# Side-chain changes in a nanobody designed against acylphosphatase

The target was acylphosphatase: MGSGGQGNVRAHVYVSGFVQGVGFRYSMLRVARAAGVRGWVRNLRDGRVEAVLEGPEDAVMRVIEWARRGPPGAWVERVEVVWEPYRGEFEGFEVVY

The starting nanobody, numbered sequentially along its chain, was: EVQLVESGGGLVQAGGSLRLSCAASGFTFSTYNNYWYRQAPGKEREWVAAINTFGIIRYADSVKGRFTISRDNSKNTVYLQMNSLKPEDTAVYYCNVKEVLDDDEGYQYWGQGTQVTVSS

All structures and outcomes described here were computed predictions, not measurements.

## Ala50Phe and Asp103Ser

The first candidate combined Ala50Phe with Asp103Ser and scored below the starting design. Ala50, in the binder's CDR2 loop, had rested against target Phe18, and Asp103, in CDR3, against target Tyr26. A phenyl ring may have crowded Phe18, but the candidate could not be placed reliably, and neither change was kept.

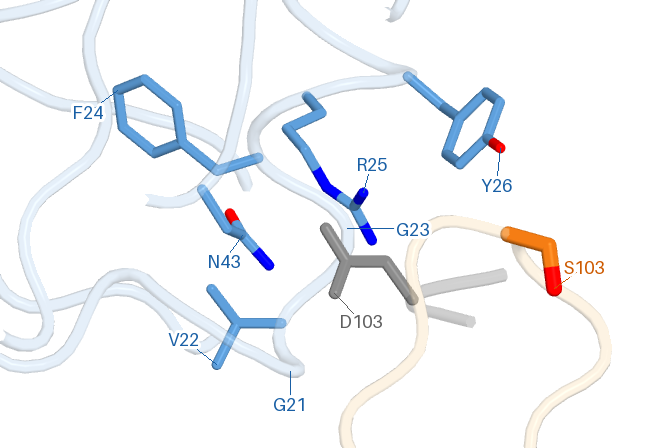
Asp103Ser is overlaid on the parent pose near target Gly21 to Tyr26, with the old side chain gray, the new one orange and target residues blue. The close-ups each come from a single predicted structure, whose polar contacts are dashed; only those that persist from model to model count as bonds in the text.

## Arg58Lys and Leu101Glu

Together, Arg58Lys and Leu101Glu were predicted to stabilize the complex greatly. In CDR2, Lys58 preserved the contact with target Trp75. In CDR3, Leu101 had only grazed target Arg25, whereas Glu101 formed a salt bridge and a backbone hydrogen bond with it. Binder Trp47, in the framework, also gained contact with Trp75, and binder Asp103 gained hydrogen bonds to the backbone of target Val22 and Gly23. Charge pairing plausibly anchored CDR3, although neither change was tested alone. This candidate became the parent sequence.

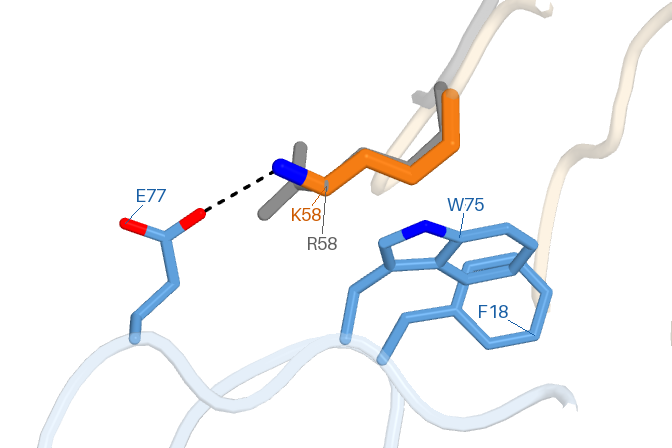
Arg58Lys is shown with target Phe18, Trp75 and Glu77.

## Asn52Thr and Asp103Gly

Asn52Thr with Asp103Gly gave a much poorer predicted binder. Thr52 in CDR2 still touched target Phe18, as asparagine had. Asp103 had formed a salt bridge with target Arg25 and hydrogen bonds to the backbone of Val22, Gly23 and Phe24, where a loop enters a helix. Gly103 made no lasting contact, though binder Asp104 now reached Gly23. Exposed backbone amides at a helix start suit a carboxylate, so its removal probably contributed.

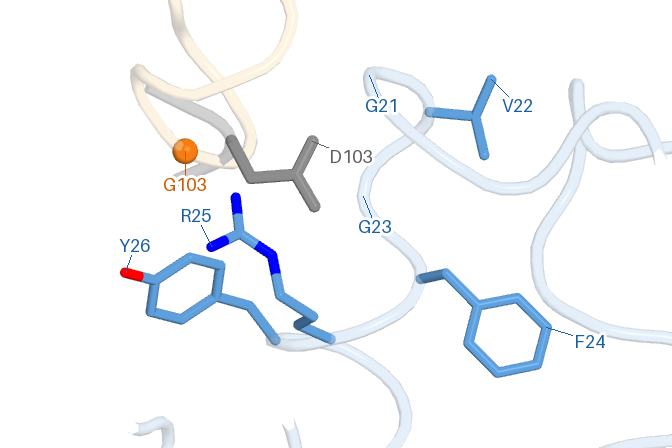
Asp103Gly is shown beside target Gly21 to Tyr26.

## Ile51Trp and Lys98Arg

The pairing of Ile51Trp and Lys98Arg was predicted to be very harmful. Ile51 in CDR2 had only brushed target Phe18, as Lys98 in CDR3 had target Gly21. No dependable arrangement of the complex emerged, and these marginal contacts did not explain the decline.

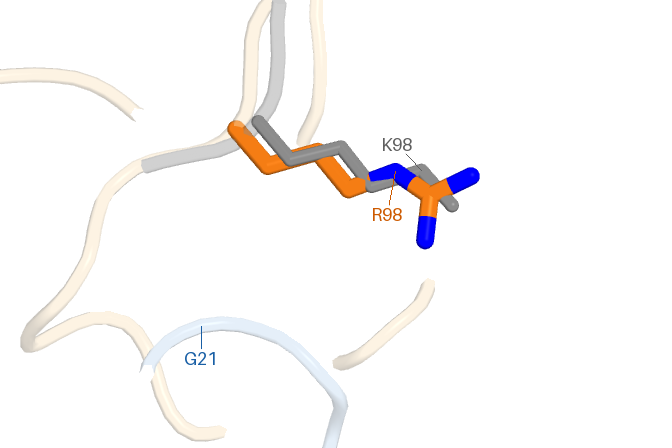
Lys98Arg is shown near target Gly21.

## Ala50Ser and Ile56Val

A candidate carrying Ala50Ser and Ile56Val scored far below the parent sequence. Ala50 had touched target Phe18 and Trp75, but serine retained only Phe18. Ile56, also in CDR2, had covered target Gly17 and Phe18, whereas valine met Trp75 instead. Adding a hydroxyl while shortening a nonpolar side chain may have spoiled the fit to this aromatic patch.

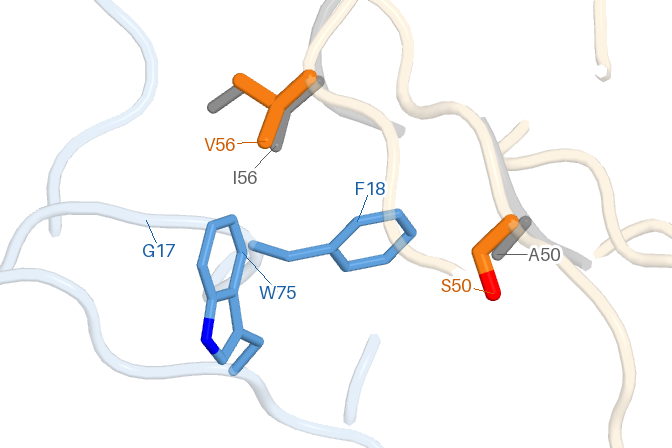
Ile56Val and Ala50Ser appear with target Gly17, Phe18 and Trp75.

## Val100Tyr

On its own, Val100Tyr was predicted to destabilize the complex. Valine in CDR3 had lain against target Gln20 and Gly21. Tyrosine kept only Gly21, and binder Asp103 lost its hydrogen bond to the backbone of target Val22, suggesting that the larger ring disturbed the seating of CDR3.

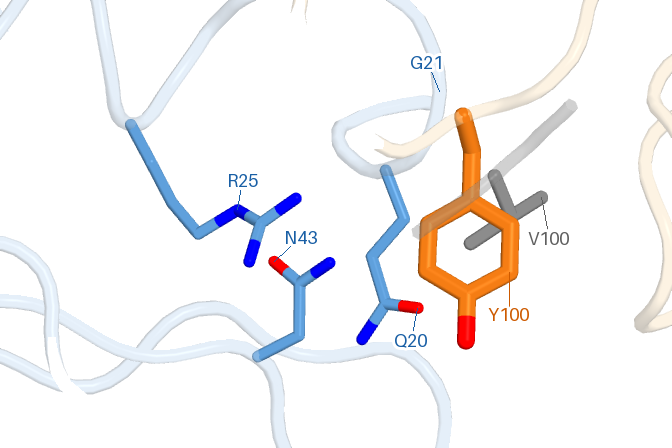
Val100Tyr is shown with target Gln20, Gly21, Arg25 and Asn43.

## Asp104Gln

Asp104Gln was predicted to be harmless but brought no gain, and it was not retained. Both side chains lay against target Tyr26, so this CDR3 contact apparently did not require a negative charge.

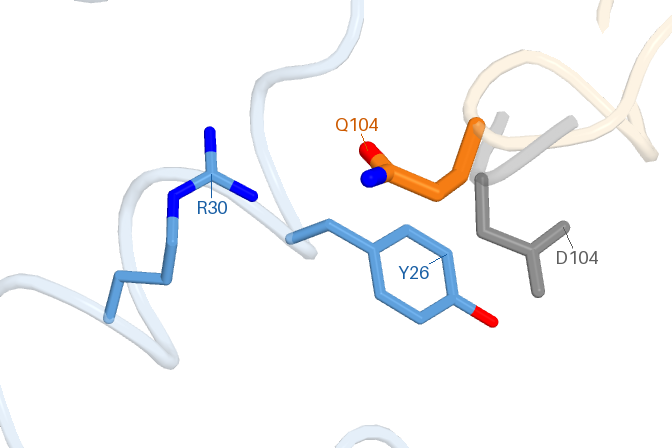
Asp104Gln appears beside target Tyr26 and Arg30.

## Asn52Lys and Glu99Trp

Combining Asn52Lys with Glu99Trp produced a far poorer predicted binder. Asn52 had sat against target Phe18, while Glu99 in CDR3 had scarcely reached target Gly21. A long, charged lysine may have fitted badly against Phe18, but the new complex was too uncertain to show either change's role.

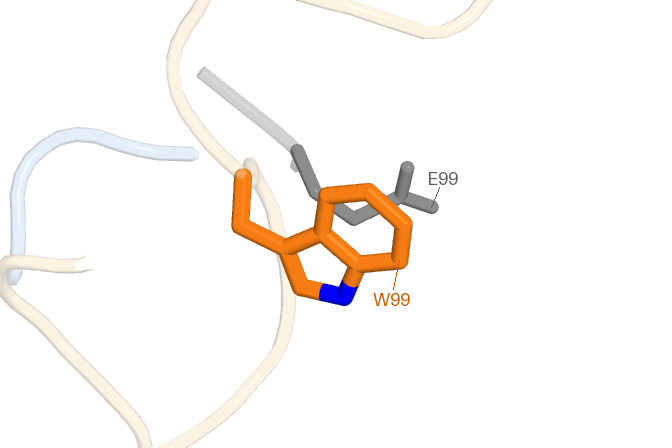
Glu99Trp is overlaid on the parent pose, with no target residue close enough to draw.

## Asn52Met and Phe54Met

Asn52Met and Phe54Met were jointly predicted to be strongly destabilizing. In the parent sequence, Asn52 met target Phe18, and Phe54 in CDR2 lay across target Arg45, Asp46 and Gly47. Flexible methionines may have been poor substitutes for a compact amide and a flat ring, though no reliable binding geometry was available to confirm this.

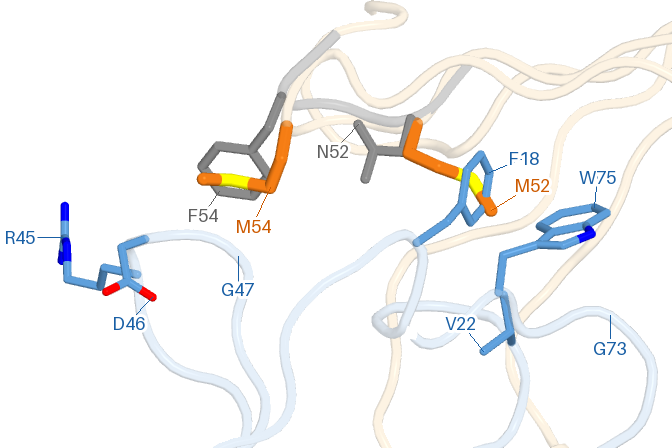
Phe54Met and Asn52Met are overlaid on the parent pose near target Phe18, Arg45, Asp46 and Gly47.

## Lys98Arg and Glu101Ile

With Lys98Arg and Glu101Ile, the nanobody scored far below the parent sequence. Its position on the target was unresolved. Lys98 had hardly touched target Gly21, whereas Glu101 had made a salt bridge to target Arg25 that isoleucine could not form. That loss was a plausible cause, but Lys98Arg had now appeared in two poor candidates and could also have contributed.

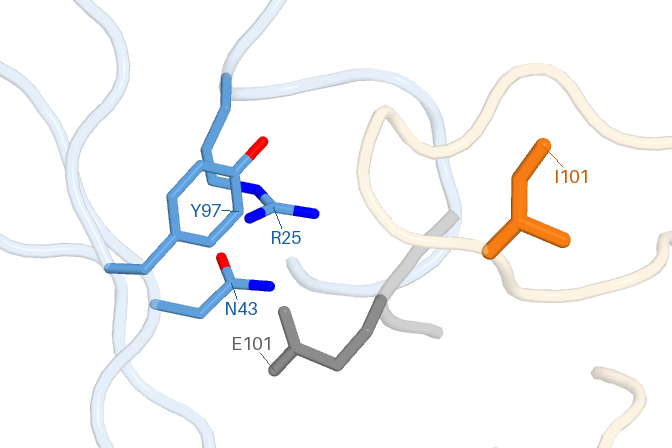
Glu101Ile is shown with target Arg25, Asn43 and Tyr97.

## Asn34Ala

The single change Asn34Ala was predicted to be helpful and entered the parent sequence. Neither residue at this CDR1 position made persistent contact with the target, so contacts did not explain the gain. Alanine may have helped to position binder Asn33 and Tyr35, both of which lay against target Phe18.

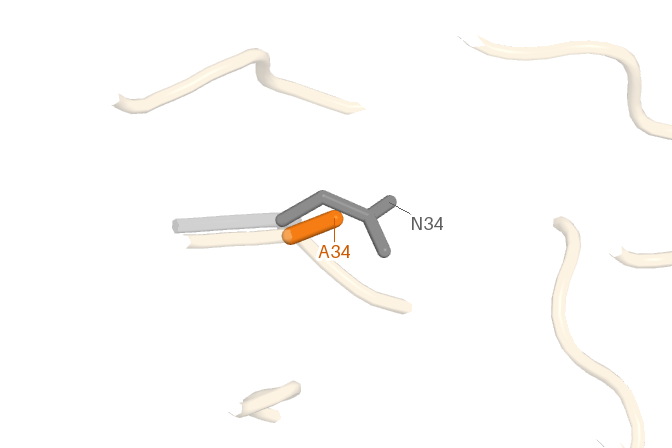
Asn34Ala is shown with no target residue close enough to draw.

## Thr53Ile and Ile56Leu

Thr53Ile with Ile56Leu yielded a better predicted binder, and both were carried forward. Position 53 in CDR2 had no stable target contact before or after. Leu56 covered target Gly17 and Phe18 as isoleucine had, while binder Val100 gained contact with target Gly21 relative to the parent sequence. A subtle improvement in fit was possible, but could not be assigned to either change.

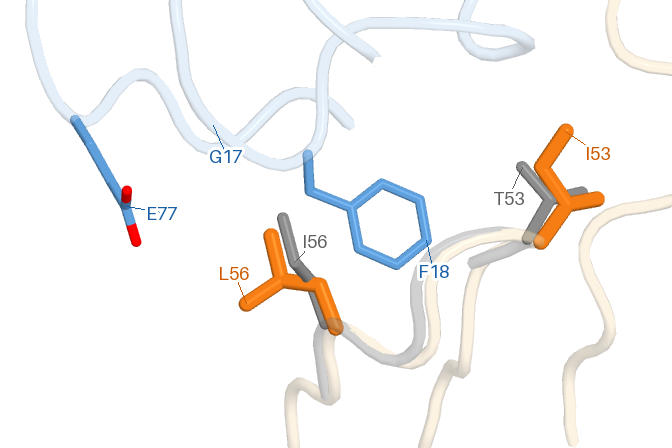
Ile56Leu and Thr53Ile appear with target Gly17, Phe18 and Glu77.

## Asp104Asn

The Asp104Asn candidate scored about level with the parent sequence, which was retained. Asparagine only skimmed target Tyr26, where aspartate had made fuller contact, again suggesting that little depended on the exact side chain here.

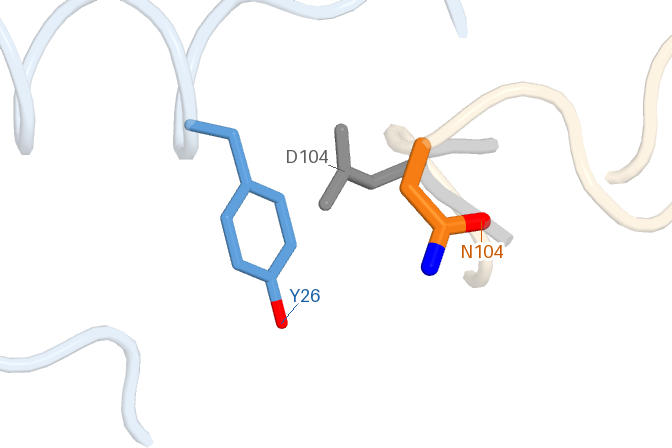
Asp104Asn is shown beside target Tyr26.

## Leu56His and Lys98Ile

Introducing Leu56His and Lys98Ile was predicted to be harmful. Histidine largely lost leucine's contact with target Gly17 and Phe18, while position 98 remained at the fringe of target Gly21. Weaker nonpolar packing at position 56 was the more visible explanation, although the changes were not separated.

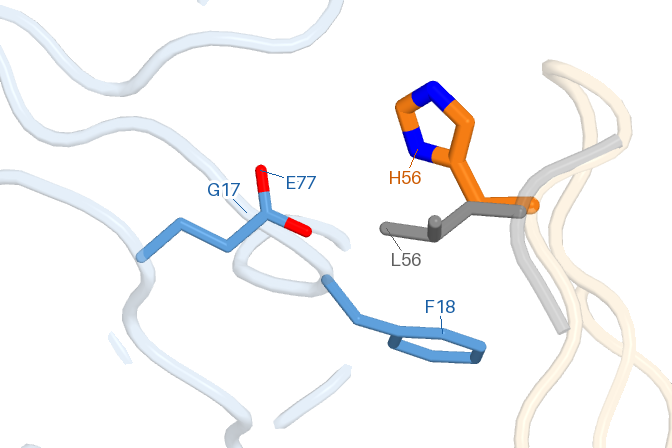
Leu56His is shown with target Gly17, Phe18 and Glu77.

## Ile51Val and Asn52Lys

Ile51Val together with Asn52Lys was predicted to destabilize the complex severely. Both original residues had met target Phe18, Ile51 only faintly, and the candidate found no trustworthy placement. A second poor result with lysine at position 52 strengthened the suspicion that its length or charge was unsuitable.

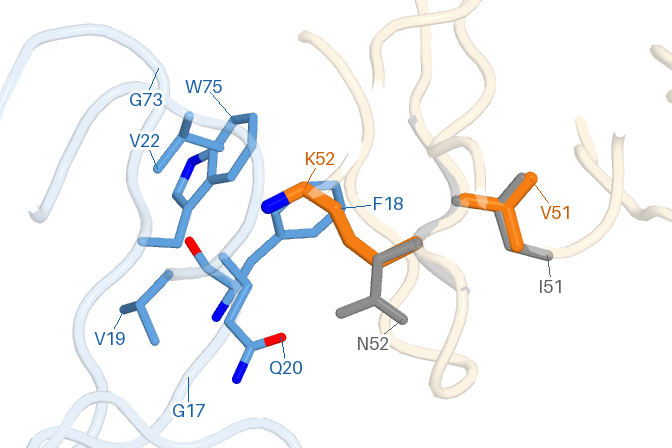
Asn52Lys and Ile51Val are overlaid on the parent pose near target Gly17 to Gln20 and Trp75.

## Asn33Tyr

Asn33Tyr alone made the nanobody a much poorer predicted binder. Asn33 in CDR1 had both touched target Phe18 and hydrogen-bonded to the backbone of target Gln20. Tyrosine's contacts could not be established, but its ring was probably too large to reproduce that close polar fit.

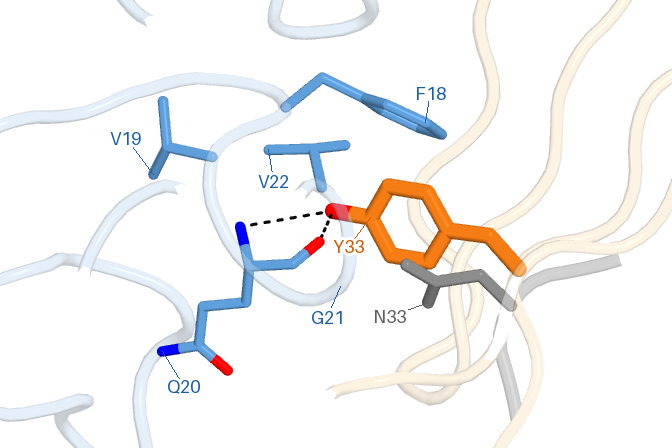
Asn33Tyr appears beside target Phe18 to Val22.

## Asn52Pro

Asn52Pro was predicted to be very harmful. Proline still touched target Phe18, but binder Phe54 lost target Arg45, and binder Leu56 lost target Gly17 and Phe18. Proline restricts the backbone and lacks an amide hydrogen, so it may have reshaped CDR2 and displaced these neighbors.

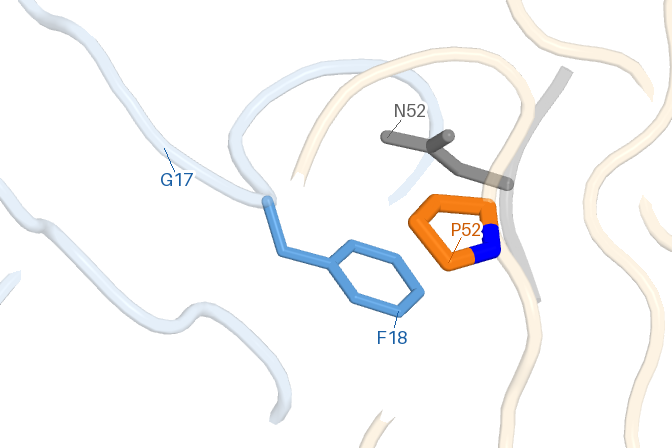
Asn52Pro is shown with target Gly17 and Phe18.

## The design with Asn34Ala, Thr53Ile, Ile56Leu, Arg58Lys and Leu101Glu

The best design carried these five changes, scored far above the starting nanobody and had a confidently predicted interface.

Its sequence was: EVQLVESGGGLVQAGGSLRLSCAASGFTFSTYNAYWYRQAPGKEREWVAAINIFGLIKYADSVKGRFTISRDNSKNTVYLQMNSLKPEDTAVYYCNVKEVEDDDEGYQYWGQGTQVTVSS

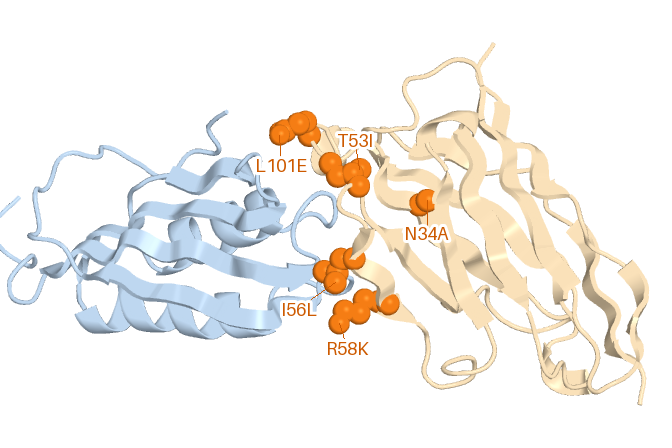
The final complex is shown with the target pale blue, the binder pale orange and side chains that differ from the start as orange spheres.

The predictions favored a close fit around target Phe18 and Trp75. Binder Asn33, Tyr35, Ala50, Asn52 and Leu56 surrounded Phe18, while Trp47 and Lys58 met Trp75, and the ring of Phe54 covered target Arg45 to Gly47. Single changes supported keeping the compact asparagines at positions 33 and 52. Paired changes suggested, less firmly, a small nonpolar residue at 50 and leucine or isoleucine at 56.

At target Gln20 to Arg25, the predictions favored an acidic CDR3, with binder Glu101 and Asp103 pairing with Arg25, Asp103 also bonding to the loop backbone, and a compact Val100 alongside. Binder position 104 tolerated neutral amides, and alanine was preferred to asparagine at 34 despite making no steady contact.

The clearest choices to avoid were tyrosine at binder positions 33 or 100 and proline at 52. Candidates that lengthened residue 52, enlarged residue 50, replaced Lys98 or removed the carboxylate at 101 or 103 were also poorer predicted binders, although each carried a second change.